# Nanobody substitutions against a DUF488 domain-containing protein

The target is a DUF488 domain-containing protein from the *Bacillus cereus* group.

Target sequence: MNGTLYCVCISRIKDLPDIDLKFFAVRVKKFLPDGWEYIDSLAPSKRLFSDTQNFKKEGSWNEESFQKFYKPRFRDEITNNHQAKADLKRMVLELRSGKDVAFACYCGNHQICHRGIIGEIFENVGFQVIYI

Starting nanobody, numbered sequentially: QVQLQESGGGLVQAGGSLKLSCTASGLDLRYINVGWFRQIARKKREFVASIYAYNGDLNYLDSVKGRFIISRDDAKNTLYLQMNSLKPEDTAVYYCAASEDESEDTDENFWNYWGQGTQVTVSS

Computed backbone of the complex, before any changes:
């Protein structure tokens, strides 16, 4: 049986089961909880992050701007990033061994966040994903 | 479900003190930016004070610095605002807020979760 991928908001990690492989995937690392591994390969690029901040400053960050501008760009960044593919492979191997994996970012709404995009990628290839 | 609930508002004479509390559920306040905003009449909500995630860096609106003290009780998952030397211009609805944003911007558009507000009225 494959393990479960937990796509979690970092402020809700108390709700996680005991998990060995835990990735904290953010552009700006302000902290790193004990037992988590920081990776930036599965976080948005500096440019994409900056464009998102501009949308937020203007009050135009919503599901529409996420779907139309952010999501395609983030998928393209992952596809063209060798380290991102390596980190995804680590997640796949752990899940196929029957172990759970956690993937965290700051945002609480996975529907407008890269953590939701990562979760969707794993769902599309047949893994169970739980959003927290 | 994420919920922020303010308490401690009320009527106070100028020069007096008041302590606001904000209890959070569904969030661990250690790992999110938390703060207070206030709204006077129908104006945009004005940043008052914040504690940034984990490291606890503090930020204050210049006009309240030295009079207001923000603090967080991690065990109770509760945010506080001690307001001293209150002035009539501090009269406002005070909101507890939290930000998941990686930036430390004080514009309300960067803040994701909001309480319902508590009225603070400072009489002369």
């Amino acid at each position: 049986m494959n393990g479960t991928l937990y796509c979690v908001c970092i402020s809700r990690i108390k709700d996680l089961p005991d998990i060995d492989l835990k990735f904290f995937a953010v552009r700006v690392k302000k902290f790193l909880p004990d037992g988590w591994e920081y990776i930036d390969s599965l976080a948005p690029s500096k440019r994409l992050f900056s464009d998102t901040q501009n949308f937020k400053k203007e009050g135009s960050w919503n599901e529409e701007s996420f779907q139309k501008f952010y999501k395609p760009r983030f998928r393209d960044e992952i596809t063209n990033n060798h380290q991102a593919k390596a980190d995804l492979k680590r997640m796949v191997l752990e899940l196929r061994s029957g172990k759970d994996v956690a993937f965290a970012c700051y945002c609480g709404n996975h529907q407008i966040c890269h953590r939701g995009i990562i979760g969707e990628i794993f769902e599309n290839v047949g893994f169970q994903v739980i959003y927290i | 479900q994420v919920q922020l609930q303010e308490s401690g508002g009320g009527l106070v004479q100028a020069g007096g003190s008041l302590k606001l509390s904000c209890t959070a559920s569904g969030l661990d306040l250690r790992y999110i930016n938390v703060g207070w905003f206030r709204q006077i009449a129908r104006k945009k909500r004005e940043f008052v004070a914040s504690i940034y995630a984990y490291n606890g860096d503090l930020n204050y609106l210049d006009s309240v610095k030295g009079r207001f003290i923000i603090s967080r009780d991690d065990a109770k998952n509760t945010l506080y605002l001690q307001m001293n030397s209150l002035k009539p211009e501090d009269t406002a609805v005070y909101y507890c807020a939290a930000s998941e944003d990686e930036s430390e911007d004080t514009d309300e558009n960067f803040w994701n979760y909001w309480g319902q507000g508590t009225q603070v009225t400072v009489s002369s």

All structures and binding outcomes described here are computed predictions, not measurements.

## Across the CDR loops

The first trial combines Y31W in the binder's CDR1 with N109E in CDR3. The starting design, which serves as the baseline, has no reliable pose on the target, so neither original residue has known contacts. The pair is predicted to destabilize the complex. The variant cannot be placed reliably either, leaving the effects of the larger ring and the added charge unresolved.

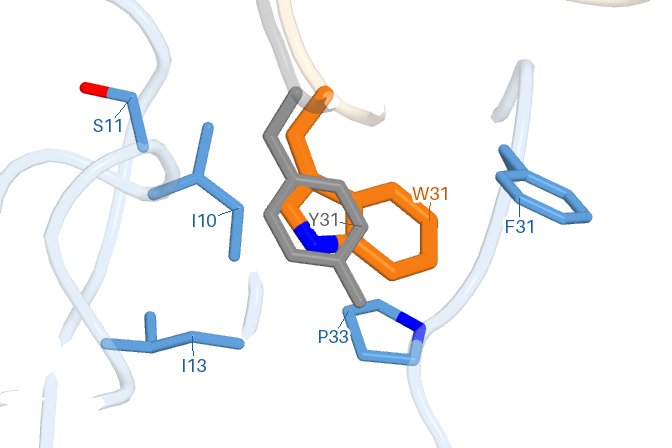
Y31W near target I10, S11, I13, F31 and P33, with the old side chain gray, the new one orange and target residues blue, as in all close-ups. Throughout, dashed lines are the polar contacts of just the one model drawn; only those that persist from model to model count as bonds in the text.

The second trial enlarges two hydrophobic side chains, neither with an established partner, through A53V in CDR2 and F110W in CDR3. It comes out behind in the prediction. The pose remains uncertain, and neither substitution can be singled out.

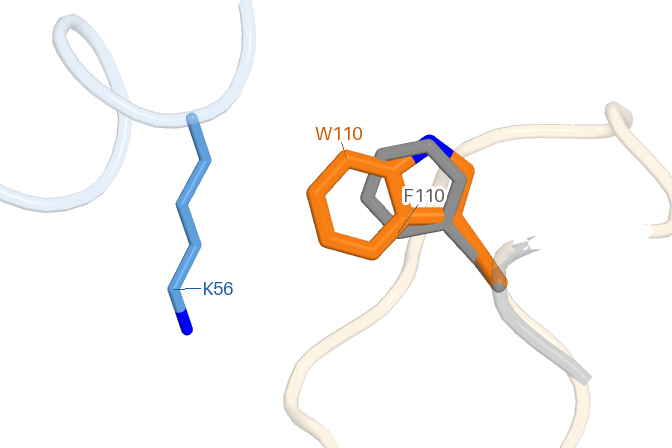
F110W near target K56, with the old binder superimposed on the new pose.

E102V/S103Y replaces adjacent polar CDR3 residues, also without assignable contacts, with more hydrophobic ones. The variant performs about as well as the baseline in silico and is not kept. No dependable binding geometry emerges.

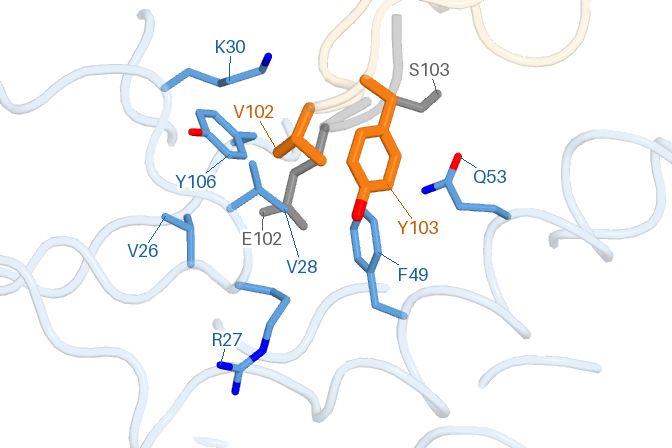
E102V/S103Y with target V26, R27, V28, K30, F49, Q53 and Y106.

I32T/F110Q moves in the opposite direction, making a hydrophobic residue polar in both CDR1 and CDR3. What either touches in the baseline is unknown. The combination is predicted to be harmful, and with the variant also unplaced, no contact explains why.

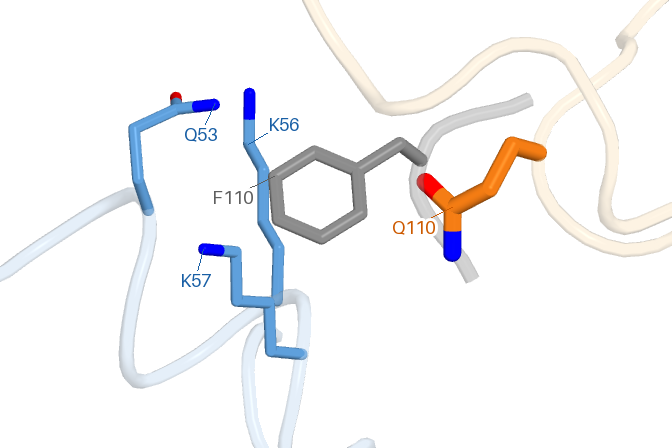
F110Q beside target Q53, K56 and K57.

The fifth trial, Y31Q/N109E, returns to the first pair of positions, this time exchanging the tyrosine ring for a flexible amide. It underperforms in silico and yields no trustworthy pose. Both trials contain N109E, so they cannot separate its effect from that of position 31.

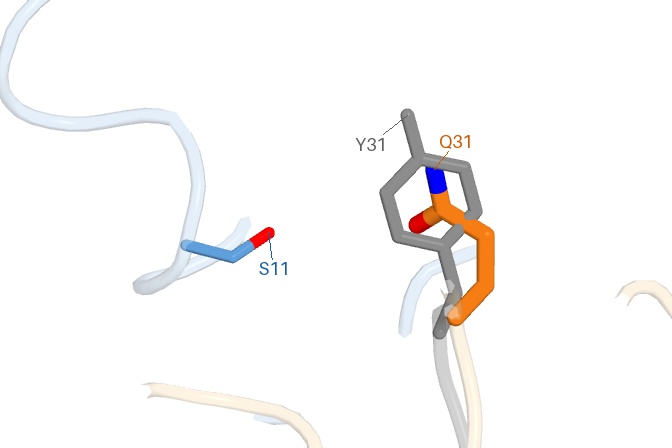
Y31Q near target S11, with the old binder superimposed on the new pose.

Y31W is next tried alone, still with no known partner for the tyrosine. It comes out behind in the prediction. Although the pose stays unresolved, the loss can now be assigned to this substitution: a larger aromatic ring apparently cannot stand in for tyrosine.

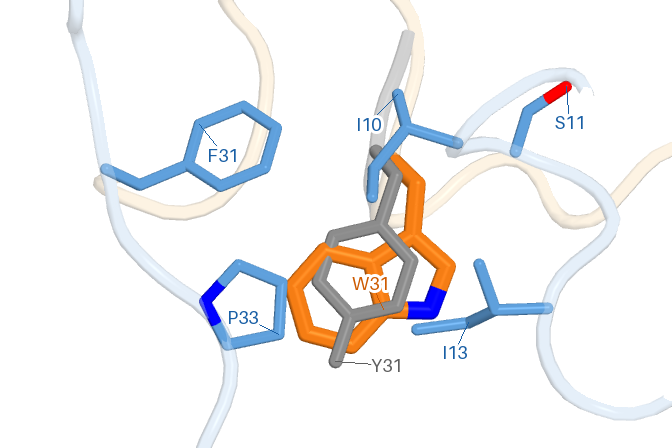
Y31W with target I10, S11, I13, F31 and P33.

E102Y puts an aromatic ring in place of a CDR3 glutamate whose contacts are undefined. The substitution is predicted to be harmless but offers no gain, and it is set aside. The variant does adopt a pose, with Y102 resting against target F31 and Y106. Plausible aromatic packing thus need not make a better design.

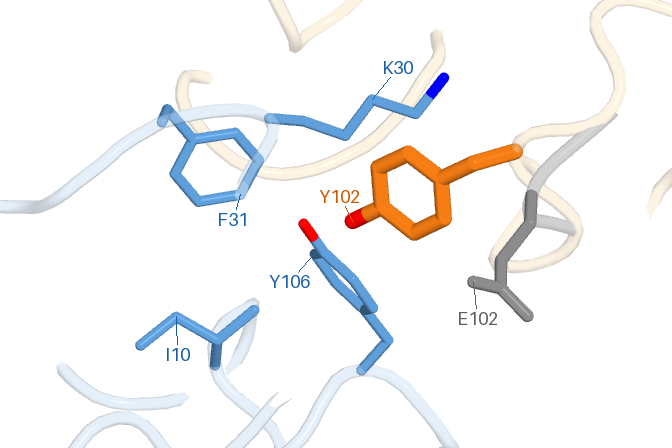
E102Y with target I10, K30, F31 and Y106, the old binder superimposed on the new pose.

Y31K/E100S adds a positive charge to CDR1 and removes a negative one from CDR3, at positions with no contacts yet established. The pair is predicted to destabilize the complex. It gives no credible pose, and either substitution could be responsible.

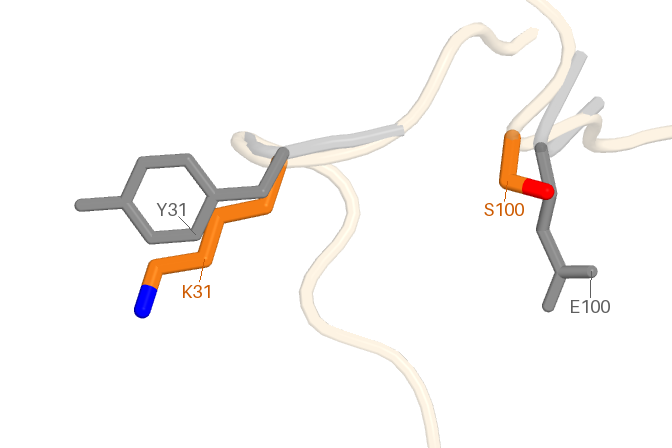
Y31K/E100S, with the old binder superimposed on the new pose and no target residue near enough to draw.

## CDR2 and CDR1

Y54K exchanges a CDR2 tyrosine, whose partners are likewise unknown, for lysine. The variant comes out level in the prediction, so the starting design remains the baseline. Binder K54 lies against target K30, where any benefit from contact between their hydrocarbon stems may be offset by their like charges.

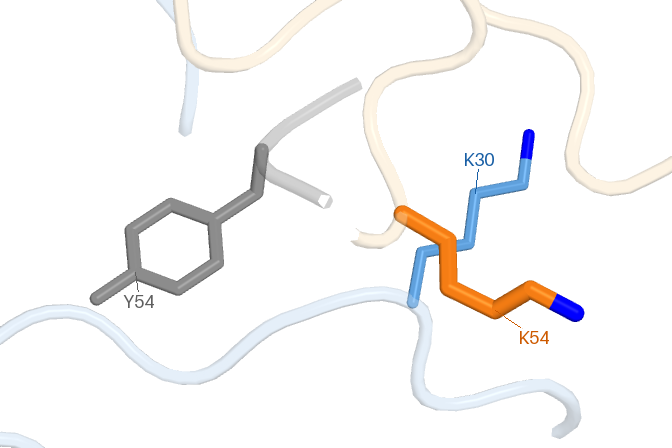
Y54K beside target K30, with the old binder superimposed on the new pose.

L27M replaces a branched CDR1 side chain, which has no defined contacts, with an unbranched, more flexible one. It outperforms the baseline in silico and is carried forward. The design now has a discernible pose, although M27 only grazes target S11. So light a contact hardly explains the gain, which may instead reflect how methionine shapes CDR1.

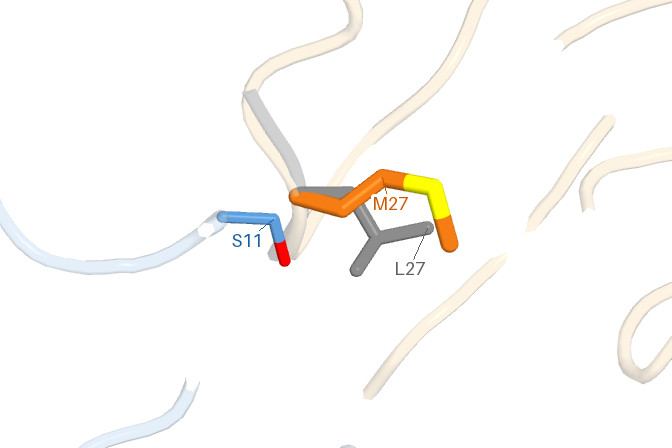
L27M next to target S11.

In this baseline, binder Y31 packs against target I10, S11, I13 and F31, and the next trial makes the substitution Y31D. It is predicted to destabilize the complex severely, and the reliable pose is lost. A short, charged side chain is probably unable to cover this largely hydrophobic patch. Since tryptophan also fares poorly, the position seems to call for tyrosine's particular size and shape.

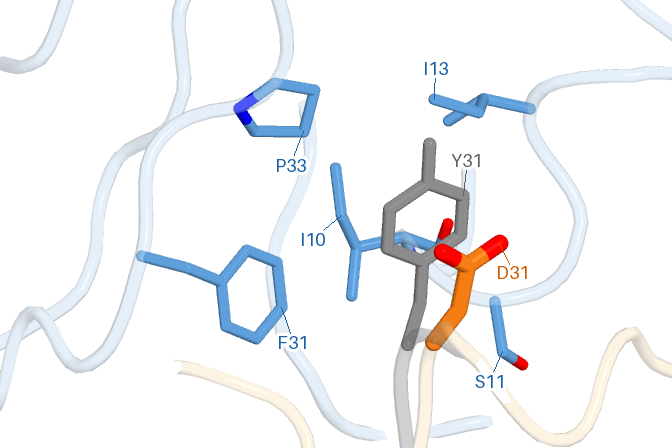
Y31D with target I10, S11, I13, F31 and P33, the variant superimposed on the earlier design's pose.

## CDR3 near target Y106

E100D shortens an acidic CDR3 side chain by one methylene. The glutamate lies against target Y106 and C107 and forms a hydrogen bond with the backbone of target G108. The substitution is predicted to be helpful and joins M27 in the baseline. Aspartate keeps the C107 contact and the hydrogen bond while giving up Y106. The shorter side chain may hold the same bond at a smaller cost in flexibility.

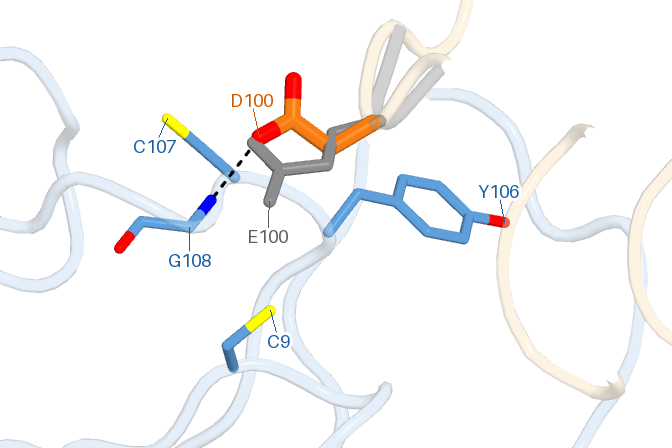
E100D with target C9, Y106, C107 and G108.

E102P alters a glutamate that hydrogen-bonds to the backbone of target R27 and V28 and packs against target V28, F49 and Y106. It comes out ahead in the prediction and is retained. Proline loses the hydrogen bonds but preserves the packing. Its compact ring may suit these hydrophobic neighbours while stiffening CDR3. Hydrophobicity alone is a doubtful explanation, because tyrosine and valine (the latter with S103Y) bring no gain here, albeit in the starting design.

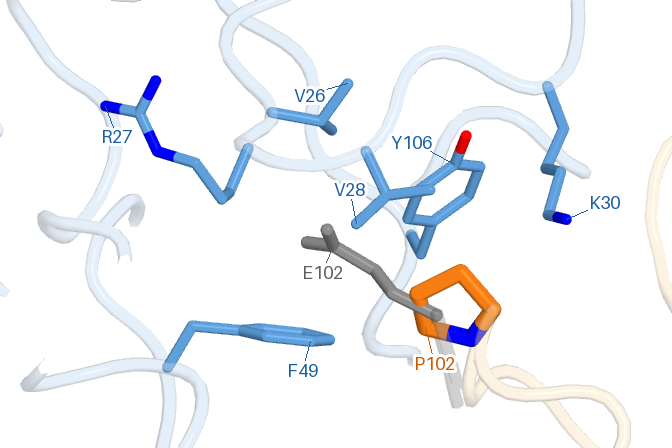
E102P with target V26, R27, V28, K30, F49 and Y106.

## Around target F31 and at the periphery

Y31G removes the side chain of the binder's tyrosine, which now touches target P33 as well as I10, S11, I13 and F31. The variant falls far behind in the prediction and can no longer be placed with confidence. Glycine introduces no charge, so the likely cause is lost packing, perhaps compounded by a looser loop.

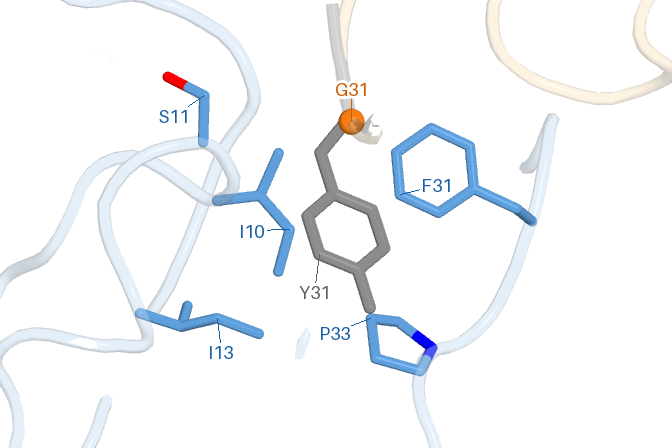
Y31G with target I10, S11, I13, F31 and P33, the variant superimposed on the earlier design's pose.

L58T/D107A changes a CDR2 leucine and a CDR3 aspartate, neither in sustained contact with the target. The pair is predicted to stabilize the complex, and both substitutions enter the baseline. The new residues make no persistent contact either, so the interface does not explain the gain. An effect on loop conformation or overall charge is possible, but neither substitution can be credited alone.

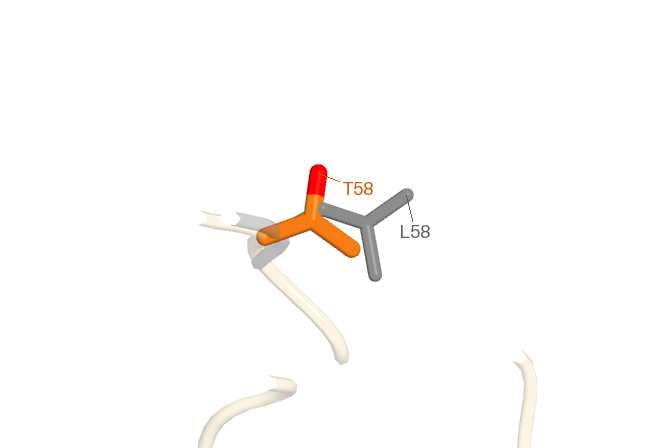
L58T, with no target residue near enough to draw.

Y54G strips away a CDR2 ring that rests on target F31. The variant performs about the same in silico, and the baseline keeps its tyrosine. G54 merely brushes target K30 and F31. Together with the neutral result for lysine, this suggests that the ring contributes little.

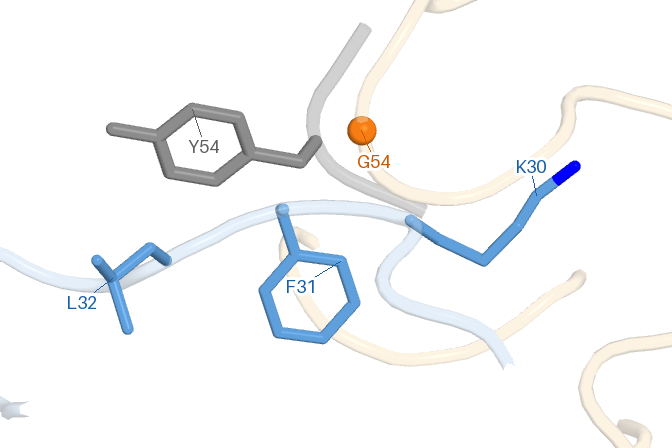
Y54G with target K30, F31 and L32.

## The interface as a whole

The best design carries L27M/L58T/E100D/E102P/D107A. It comes out far ahead of the starting nanobody in the prediction, although confidence in its modelled interface is only moderate.

Final sequence: QVQLQESGGGLVQAGGSLKLSCTASGMDLRYINVGWFRQIARKKREFVASIYAYNGDTNYLDSVKGRFIISRDDAKNTLYLQMNSLKPEDTAVYYCAASDDPSEDTAENFWNYWGQGTQVTVSS

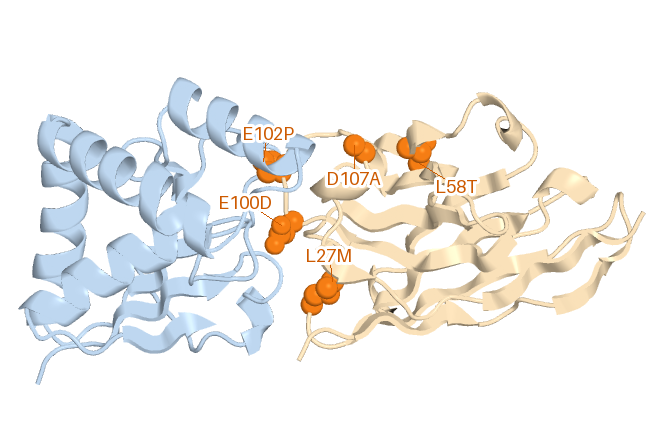
The final complex, with the target pale blue, the binder pale orange and side chains that differ from the start shown as orange spheres.

In CDR1, the predictions most clearly favor keeping Y31 on the patch formed by target I10, S11, I13, F31 and P33. Methionine is preferred to leucine at binder position 27, and the backbones of neighbouring G26 and D28 hydrogen-bond to target R12 and the S11 backbone, respectively. In CDR2, A53 and Y54 lie against target F31, though position 54 tolerates very different side chains.

In CDR3, the predictions favor a short acidic residue at position 100 to meet the backbone of target G108, and proline at 102 against target V28, F49 and Y106. Binder D101 forms a salt bridge with target K56 and a hydrogen bond with Q53, while binder E104 pairs with target K30. These contacts suggest a need for acidic side chains, though neither position is varied. Binder N109 hydrogen-bonds to the backbone of target K57, and F110 lies along the helix bearing target Q53, K56 and K57. Away from the contacts, T58 and A107 are favored as a pair.

Above all, the predictions argue against replacing binder Y31, whether with a larger ring, an acidic group or glycine. They also advise caution with N109E, F110W and F110Q, which underperform in silico but are only tried alongside other substitutions.